# Side chains at the interface of a minibinder and XisI

The target was the XisI protein from Cyanophyceae.

Target sequence: MDELEQYRTIIKTLLSEFTTRQYANPDILELQNKTVFDTTQDHYVVMSDGWKKNGSRMHGCLMDIQIINGKVWIQLDGTEYGIALDLMEAGIPMLLIKNNLAILLSQFPIT

Starting minibinder: MSEEDLYKIKVTLTLTDLKTGEKKVVVLEEEVEEATQEIVQVYAFEALREARKKAKNAIVKLHVSVKHGDKENSMTHEEPIKELFN

Backbone model:
Amino acid sequence: MDELEQYRTIIKTLLSEFTTRQYANPDILELQNKTVFDTTQDHYVVMSDGWKKNGSRMHGCLMDIQIINGKVWIQLDGTEYGIALDLMEAGIPMLLIKNNLAILLSQFPIT
Amino acid sequence: MSEEDLYKIKVTLTLTDLKTGEKKVVVLEEEVEEATQEIVQVYAFEALREARKKAKNAIVKLHVSVKHGDKENSMTHEEPIKELFN
């Protein structure tokens, strides 16, 4: 299997977990988490929709991961624990992942 | 051959629990023949992985230093631990 195709599969599998009942939120009425995957642009999104108990709309992006030039960019991570570690444990090399820590450390002068 | 020719990488994470104020420290020290941005990132992620086991909802003060001979560069950064994983 092509390494890039392996990474696509890992991303889709992990993001699809957010559409299961184990990610239900009892404080949100009619909660629906849906994936939107565009493999042509390598854009992988989880959208979250519902209503708060006071009747106001809840609508937003929960996860946004993109593959850009062979790197896995975490553009938005709505989890408390950070999906970067799950991606690495599933087999995406840490050095291919672009997140807040990676960007921060890219500015550190070694010499 | 000489240990003075080695790069000394030190990653220090000071975790302050957001609810209790309890502090915990994770330190990772390594000596390598060549230090790169990639190697520093690996050790910082390893330290953060250990830190997450100790506190899930904390402010992290990250200090990274690389020393080689008489030269030393360091950085310090502070933010909630979940933001560093985003």

All structures here were computed, and all binding outcomes were predicted from them rather than measured.

## The binder's fourth strand and second helix

The first trial made Asn73Ile in the binder's fourth strand, where asparagine lay against target Phe108 and Thr111 and hydrogen-bonded to the backbone of Pro109. Judged against the starting design, the substitution left predicted binding about the same. Isoleucine touched target Phe108 and Ile110, so nonpolar contact may have offset the lost hydrogen bond. The starting sequence remained the working design.

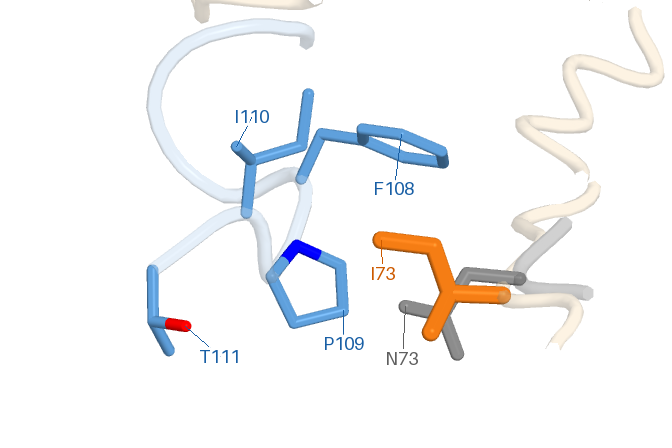
Asn73Ile, with the old side chain in gray, the new one in orange, and target Phe108, Pro109, Ile110 and Thr111 in blue. These views use one predicted model apiece and draw its polar contacts as dashes; the text goes by what most predictions agree on, which may be fewer bonds.

Leu84Met altered a second-helix residue that only grazed target Asn99, Asn100, Leu101 and Leu104. With methionine introduced, binding was predicted to stay about the same, and leucine was retained. Methionine merely brushed target Leu101, suggesting that one loosely fitting nonpolar side chain had replaced another.

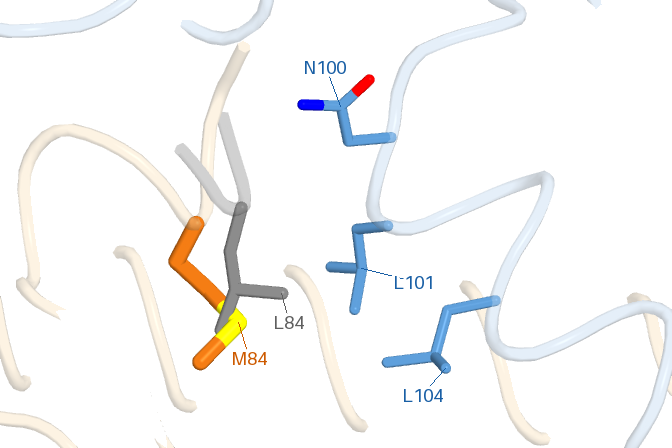
Leu84Met beside target Asn100, Leu101 and Leu104.

Back on the fourth strand, His77Gln replaced a histidine resting against target Leu104. This binder was expected to bind about as avidly as the working design and was set aside. Glutamine reached the same leucine, so that contact apparently did not require a ring.

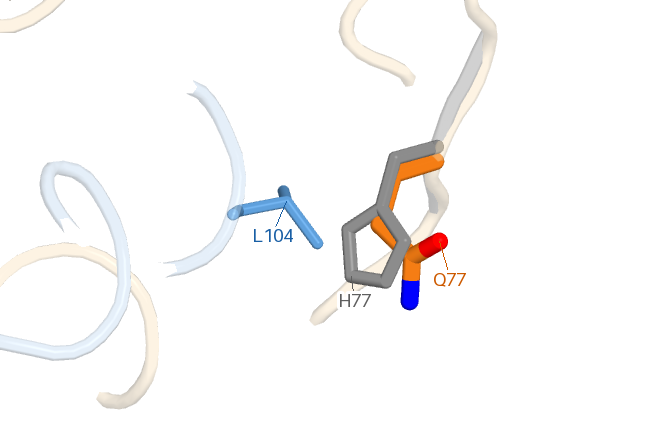
His77Gln beside target Leu104.

## The first helix and the binder's C-terminus

Gln37Leu changed a first-helix glutamine that hydrogen-bonded to the backbones of target Ser106 and Phe108 and touched Ser106 and Ile110. With leucine, the binder was expected to bind about as tightly, and the working design stood. Leucine's side chain, unable to form hydrogen bonds, settled against target Phe108 and Ile110 in what was probably an even exchange.

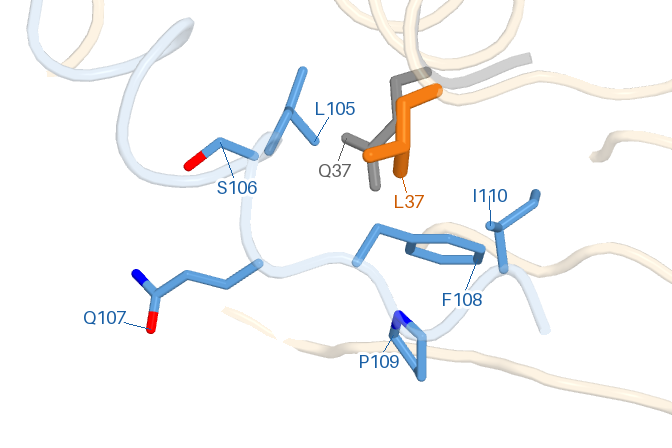
Gln37Leu with the target stretch from Leu105 to Ile110.

Asn86Met replaced the binder's terminal residue, which touched target Asp77 and shared a backbone-to-backbone hydrogen bond with Asn100. When methionine was introduced, the predicted strength of the complex was essentially no different, and the substitution was dropped. Both interactions survived, and a backbone hydrogen bond to target Asn99 passed from binder Phe85 to Met86. Reliance on backbone atoms may explain the tolerance.

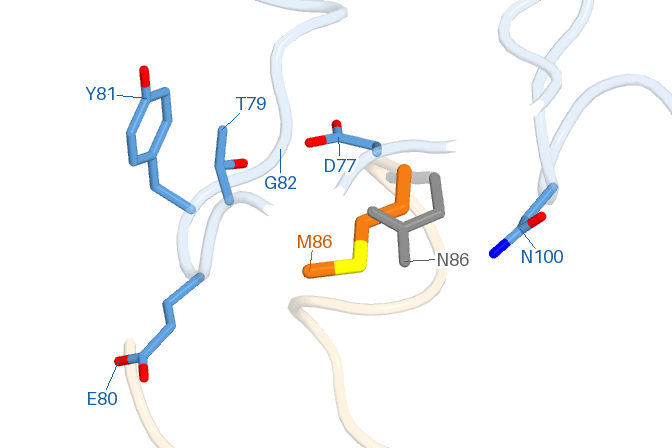
Asn86Met with target Asp77, Thr79 to Gly82, and Asn100.

The next trial combined Phe45Ser in the first helix with Val64Glu in the third strand. Binder Phe45 had nestled among target Met88, Met94 and Leu101, while Val64 met target Phe108. Judged against the working design, the pair greatly diminished predicted binding and was discarded. The binder could not be placed reliably, leaving its new contacts unknown. Both substitutions put polar groups opposite hydrophobic surfaces, a plausible cost, but their effects could not be separated.

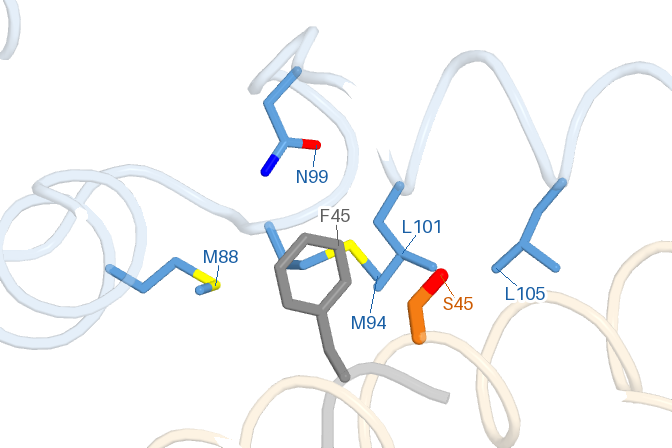
Phe45Ser with target Met88, Met94, Asn99, Leu101 and Leu105.

Asn86Tyr revisited the terminal asparagine and its contacts with target Asp77 and Asn100. With tyrosine introduced, binding was predicted to improve, and this variant became the working design. Tyr86 itself held no consistent contact with the target in this model. Elsewhere, binder Tyr7, Phe45 and Arg49 gained contacts with target Ile110, Ala102 and Glu89, respectively, while binder Val64 and Asn73 lost touch with target Phe108. The local contacts did not explain the gain, which may have been indirect.

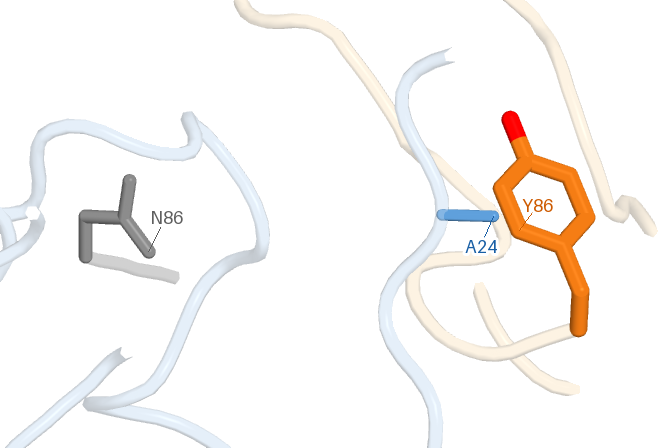
Asn86Tyr with target Ala24.

## The middle of the first helix and the third strand

Ala44Gln enlarged a first-helix residue that lay just within reach of target Leu105. This binder was predicted to bind far less avidly than the working design, so alanine stayed. No dependable arrangement of the complex emerged. Possibly the space between helix and target could not accommodate a longer, polar side chain.

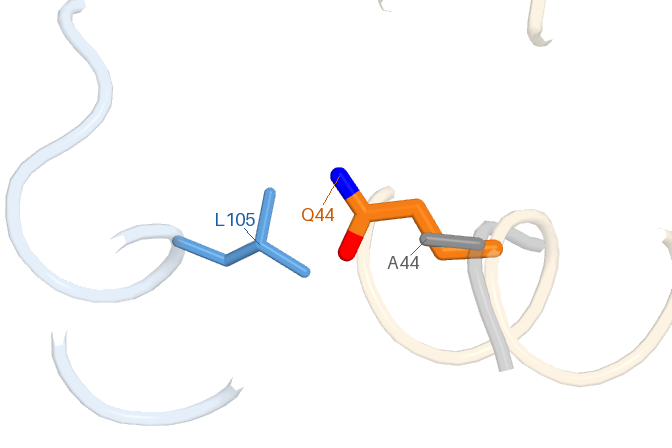
Ala44Gln beside target Leu105.

On the third strand, His68Arg replaced a histidine in glancing contact with target Thr111. With arginine, the binder was expected to bind about as tightly, and the substitution was not kept. Arginine also only skimmed Thr111, suggesting that the position was too peripheral for the added length and charge to matter.

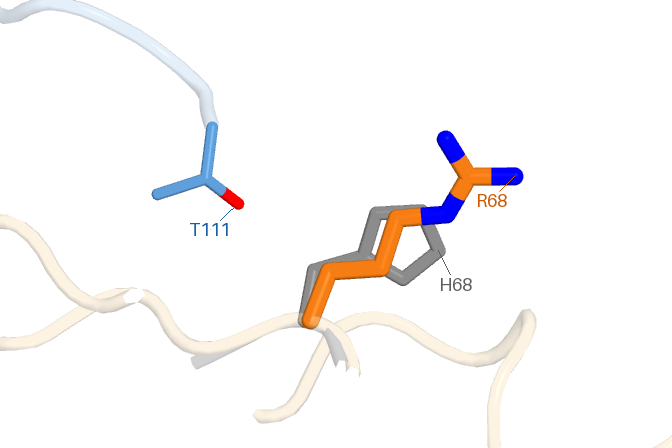
His68Arg beside target Thr111.

## The first helix opposite the target's methionines and leucines

Phe45Asp removed the ring that, in the working design, contacted target Met88, Met94, Leu101 and Ala102. When aspartate was introduced, the modelled complex was far weaker, and the variant was rejected. The binder shifted, leaving Asp45 against target Leu85 and away from the ring's former partners. A carboxylate gives up favorable interactions with water when buried, and this hydrophobic patch probably offered little in return.

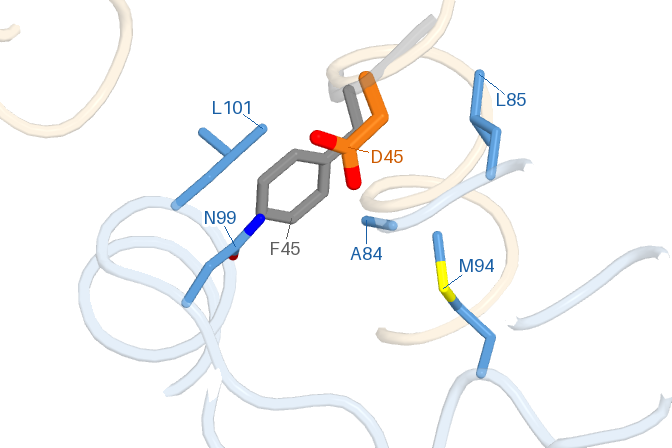
Phe45Asp with target Ala84, Leu85, Met94, Asn99 and Leu101.

Another trial paired Phe45Ser, at that same patch, with Arg52Lys. Binder Arg52 had touched target Leu85, hydrogen-bonded to the backbone of Gly82 and formed a salt bridge with Asp86. Judged against the working design, the pair sharply reduced predicted binding and was not carried forward. The binder's placement was too uncertain to assign contacts. Because lysine preserved the positive charge and both Ser45 variants fared badly, serine was the likelier cause, although it was never tested alone.

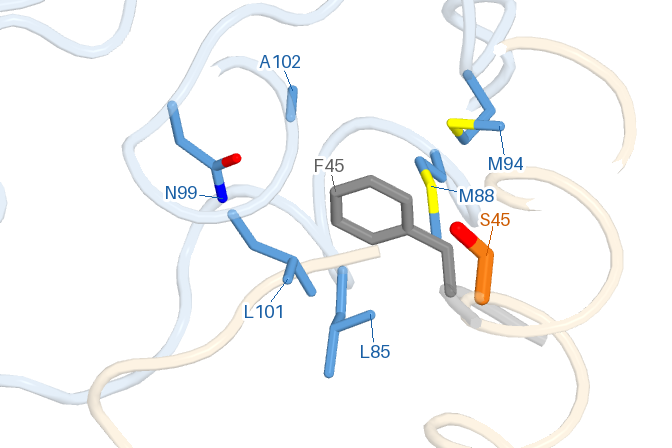
Phe45Ser with target Leu85, Met88, Met94, Asn99, Leu101 and Ala102.

One helical turn from position 45, Gln41Met replaced a glutamine lying against target Leu95, Ala102 and Leu105. With methionine introduced, binding was predicted to weaken greatly, so glutamine stayed. Methionine kept those neighbors and added target Met94, but the binder moved, and its Tyr7, Phe45 and Arg49 lost their respective contacts with target Ile110, Ala102 and Glu89. Other contacts formed, so the size of the loss was not readily explained. Hydrophobic surroundings were evidently no guarantee that a more hydrophobic residue would help.

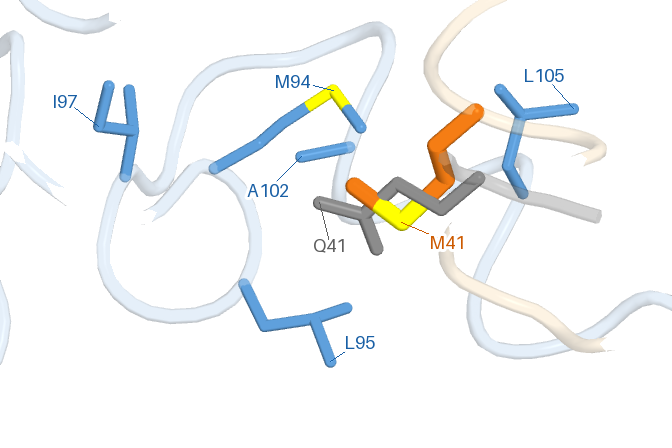
Gln41Met with target Met94, Leu95, Ile97, Ala102 and Leu105.

Phe45Ile put a branched aliphatic side chain where the ring met target Met88, Met94, Leu101 and Ala102. This binder was expected to bind about as avidly as the working design, which was retained. In a shifted complex, Ile45 touched target Leu85, while binder Glu38 and Val40 reached target Met94 and Leu105. Aspartate had also touched Leu85, so the contrast suggested that nonpolar character mattered here more than aromaticity.

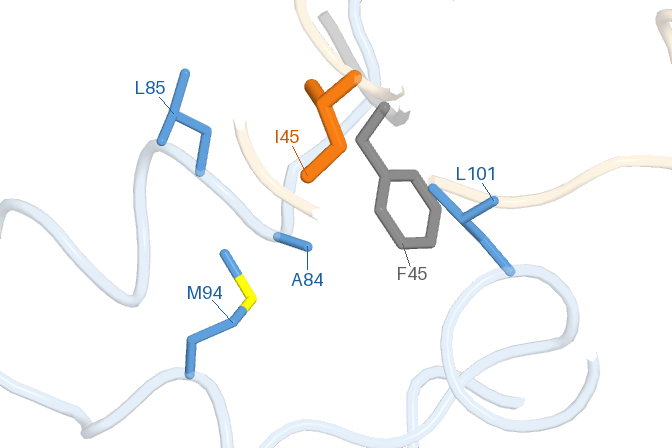
Phe45Ile with target Ala84, Leu85, Met94 and Leu101.

Phe45Leu and Arg52Ala were then made together, replacing both the ring at the hydrophobic patch and the arginine that engaged target Gly82, Leu85 and Asp86. With this pair, the binder was expected to bind more tightly, and both substitutions joined Asn86Tyr in the working design. The binder repositioned, with Leu45 among target Ala84, Leu85, Met94 and Leu101, and Ala52 against target Tyr81. Leucine may have fitted the patch better, or alanine may have let the helix settle closer; neither could be credited alone. The Arg52 salt bridge was dispensable in this combination.

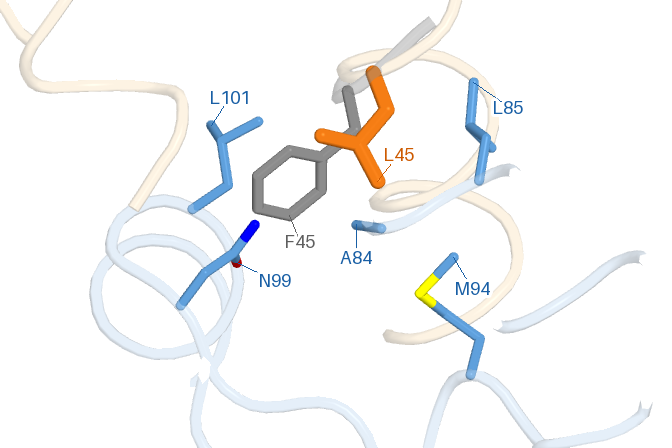
Phe45Leu with target Ala84, Leu85, Met94, Asn99 and Leu101.

## The binder's edge along the target's C-terminal segment

Leu84Phe enlarged the second-helix leucine that lightly touched target Asn100, Leu101 and Leu104. When phenylalanine was introduced, the modelled complex was tighter, and the substitution entered the working design. The ring itself only grazed target Asn99, Leu101 and Leu104, but binder Gln41 gained contact with target Leu101, and binder Phe85 with target Asp77. Since methionine had made little difference in the starting design, the bulkier, rigid ring may have helped by positioning its neighbors.

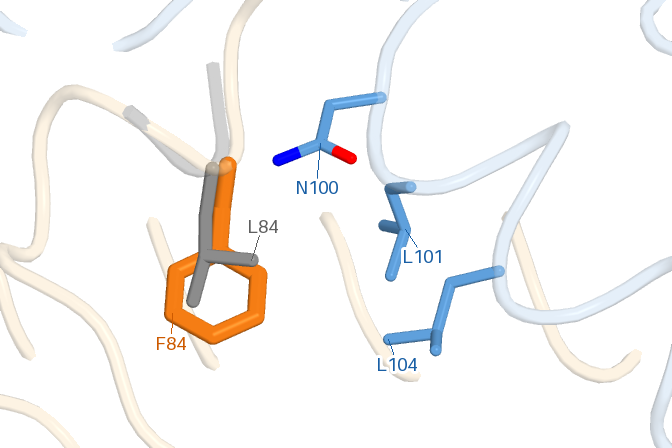
Leu84Phe beside target Asn100, Leu101 and Leu104.

Lys71His changed a fourth-strand lysine resting on target Thr111. Judged against the working design, it conferred no appreciable change in predicted binding and was not adopted. Histidine met the same threonine, so this contact seemed to need neither lysine's length nor its full charge.

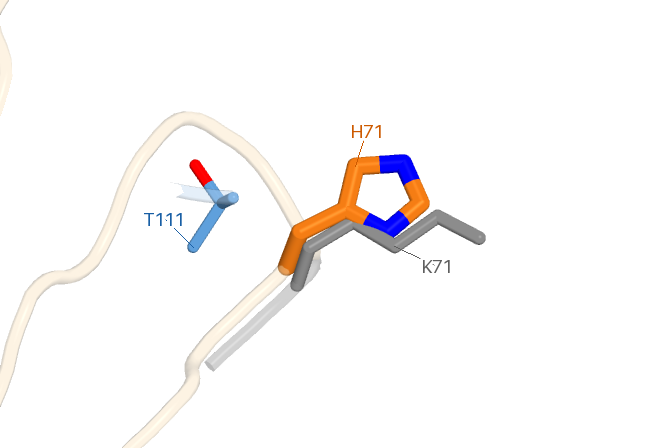
Lys71His beside target Thr111.

## The interface as a whole

The best design carried Phe45Leu, Arg52Ala, Leu84Phe and Asn86Tyr. It was predicted to bind far better than the starting design, and its interface was modelled with confidence.

Final sequence: MSEEDLYKIKVTLTLTDLKTGEKKVVVLEEEVEEATQEIVQVYALEALREAAKKAKNAIVKLHVSVKHGDKENSMTHEEPIKEFFY

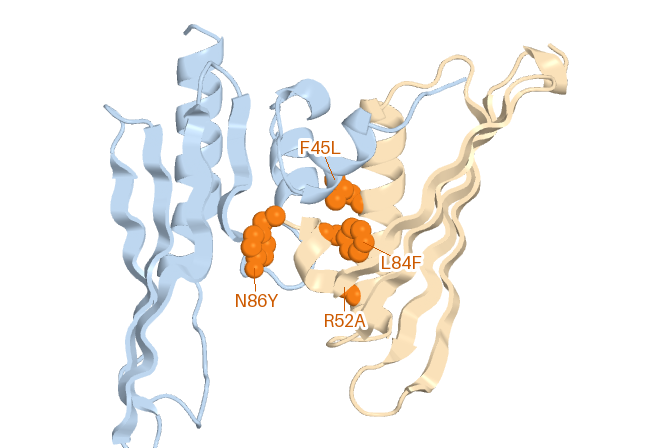
The whole final complex, with the target in pale blue, the binder in pale orange and the side chains that differ from the start as orange spheres.

The predictions favored a binder whose first helix covered the target's hydrophobic surface at Leu85, Met88, Met94, Leu101 and Leu105. Binder Gln41, Val42, a small Ala44 and a sizable nonpolar residue at 45 formed its center, with Leu45 alongside Ala52 the best combination tried. At the polar rim of the final model, binder Arg49 and Lys56 formed salt bridges with target Asp86 and Glu80, though neither was varied.

On the binder's sheet, nonpolar Val64, Val66 and Met75 met target Phe108. Near the binder's C-terminus, the predictions favored aromatic residues at 84 and 86. Although Tyr86 had no steady partner when introduced, in the final model it lay along target Ile74 to Asp77 and shared a backbone hydrogen bond with Asn100. Binder positions 37, 68, 71, 73 and 77 each tolerated the alternative tried, without gain.

The predictions disfavored aspartate at binder position 45, glutamine at 44 and methionine at 41, as well as serine at 45 paired with either Val64Glu or Arg52Lys. Every large predicted loss involved position 41, 44 or 45, making that face of the helix the place to match side-chain size and chemistry most carefully.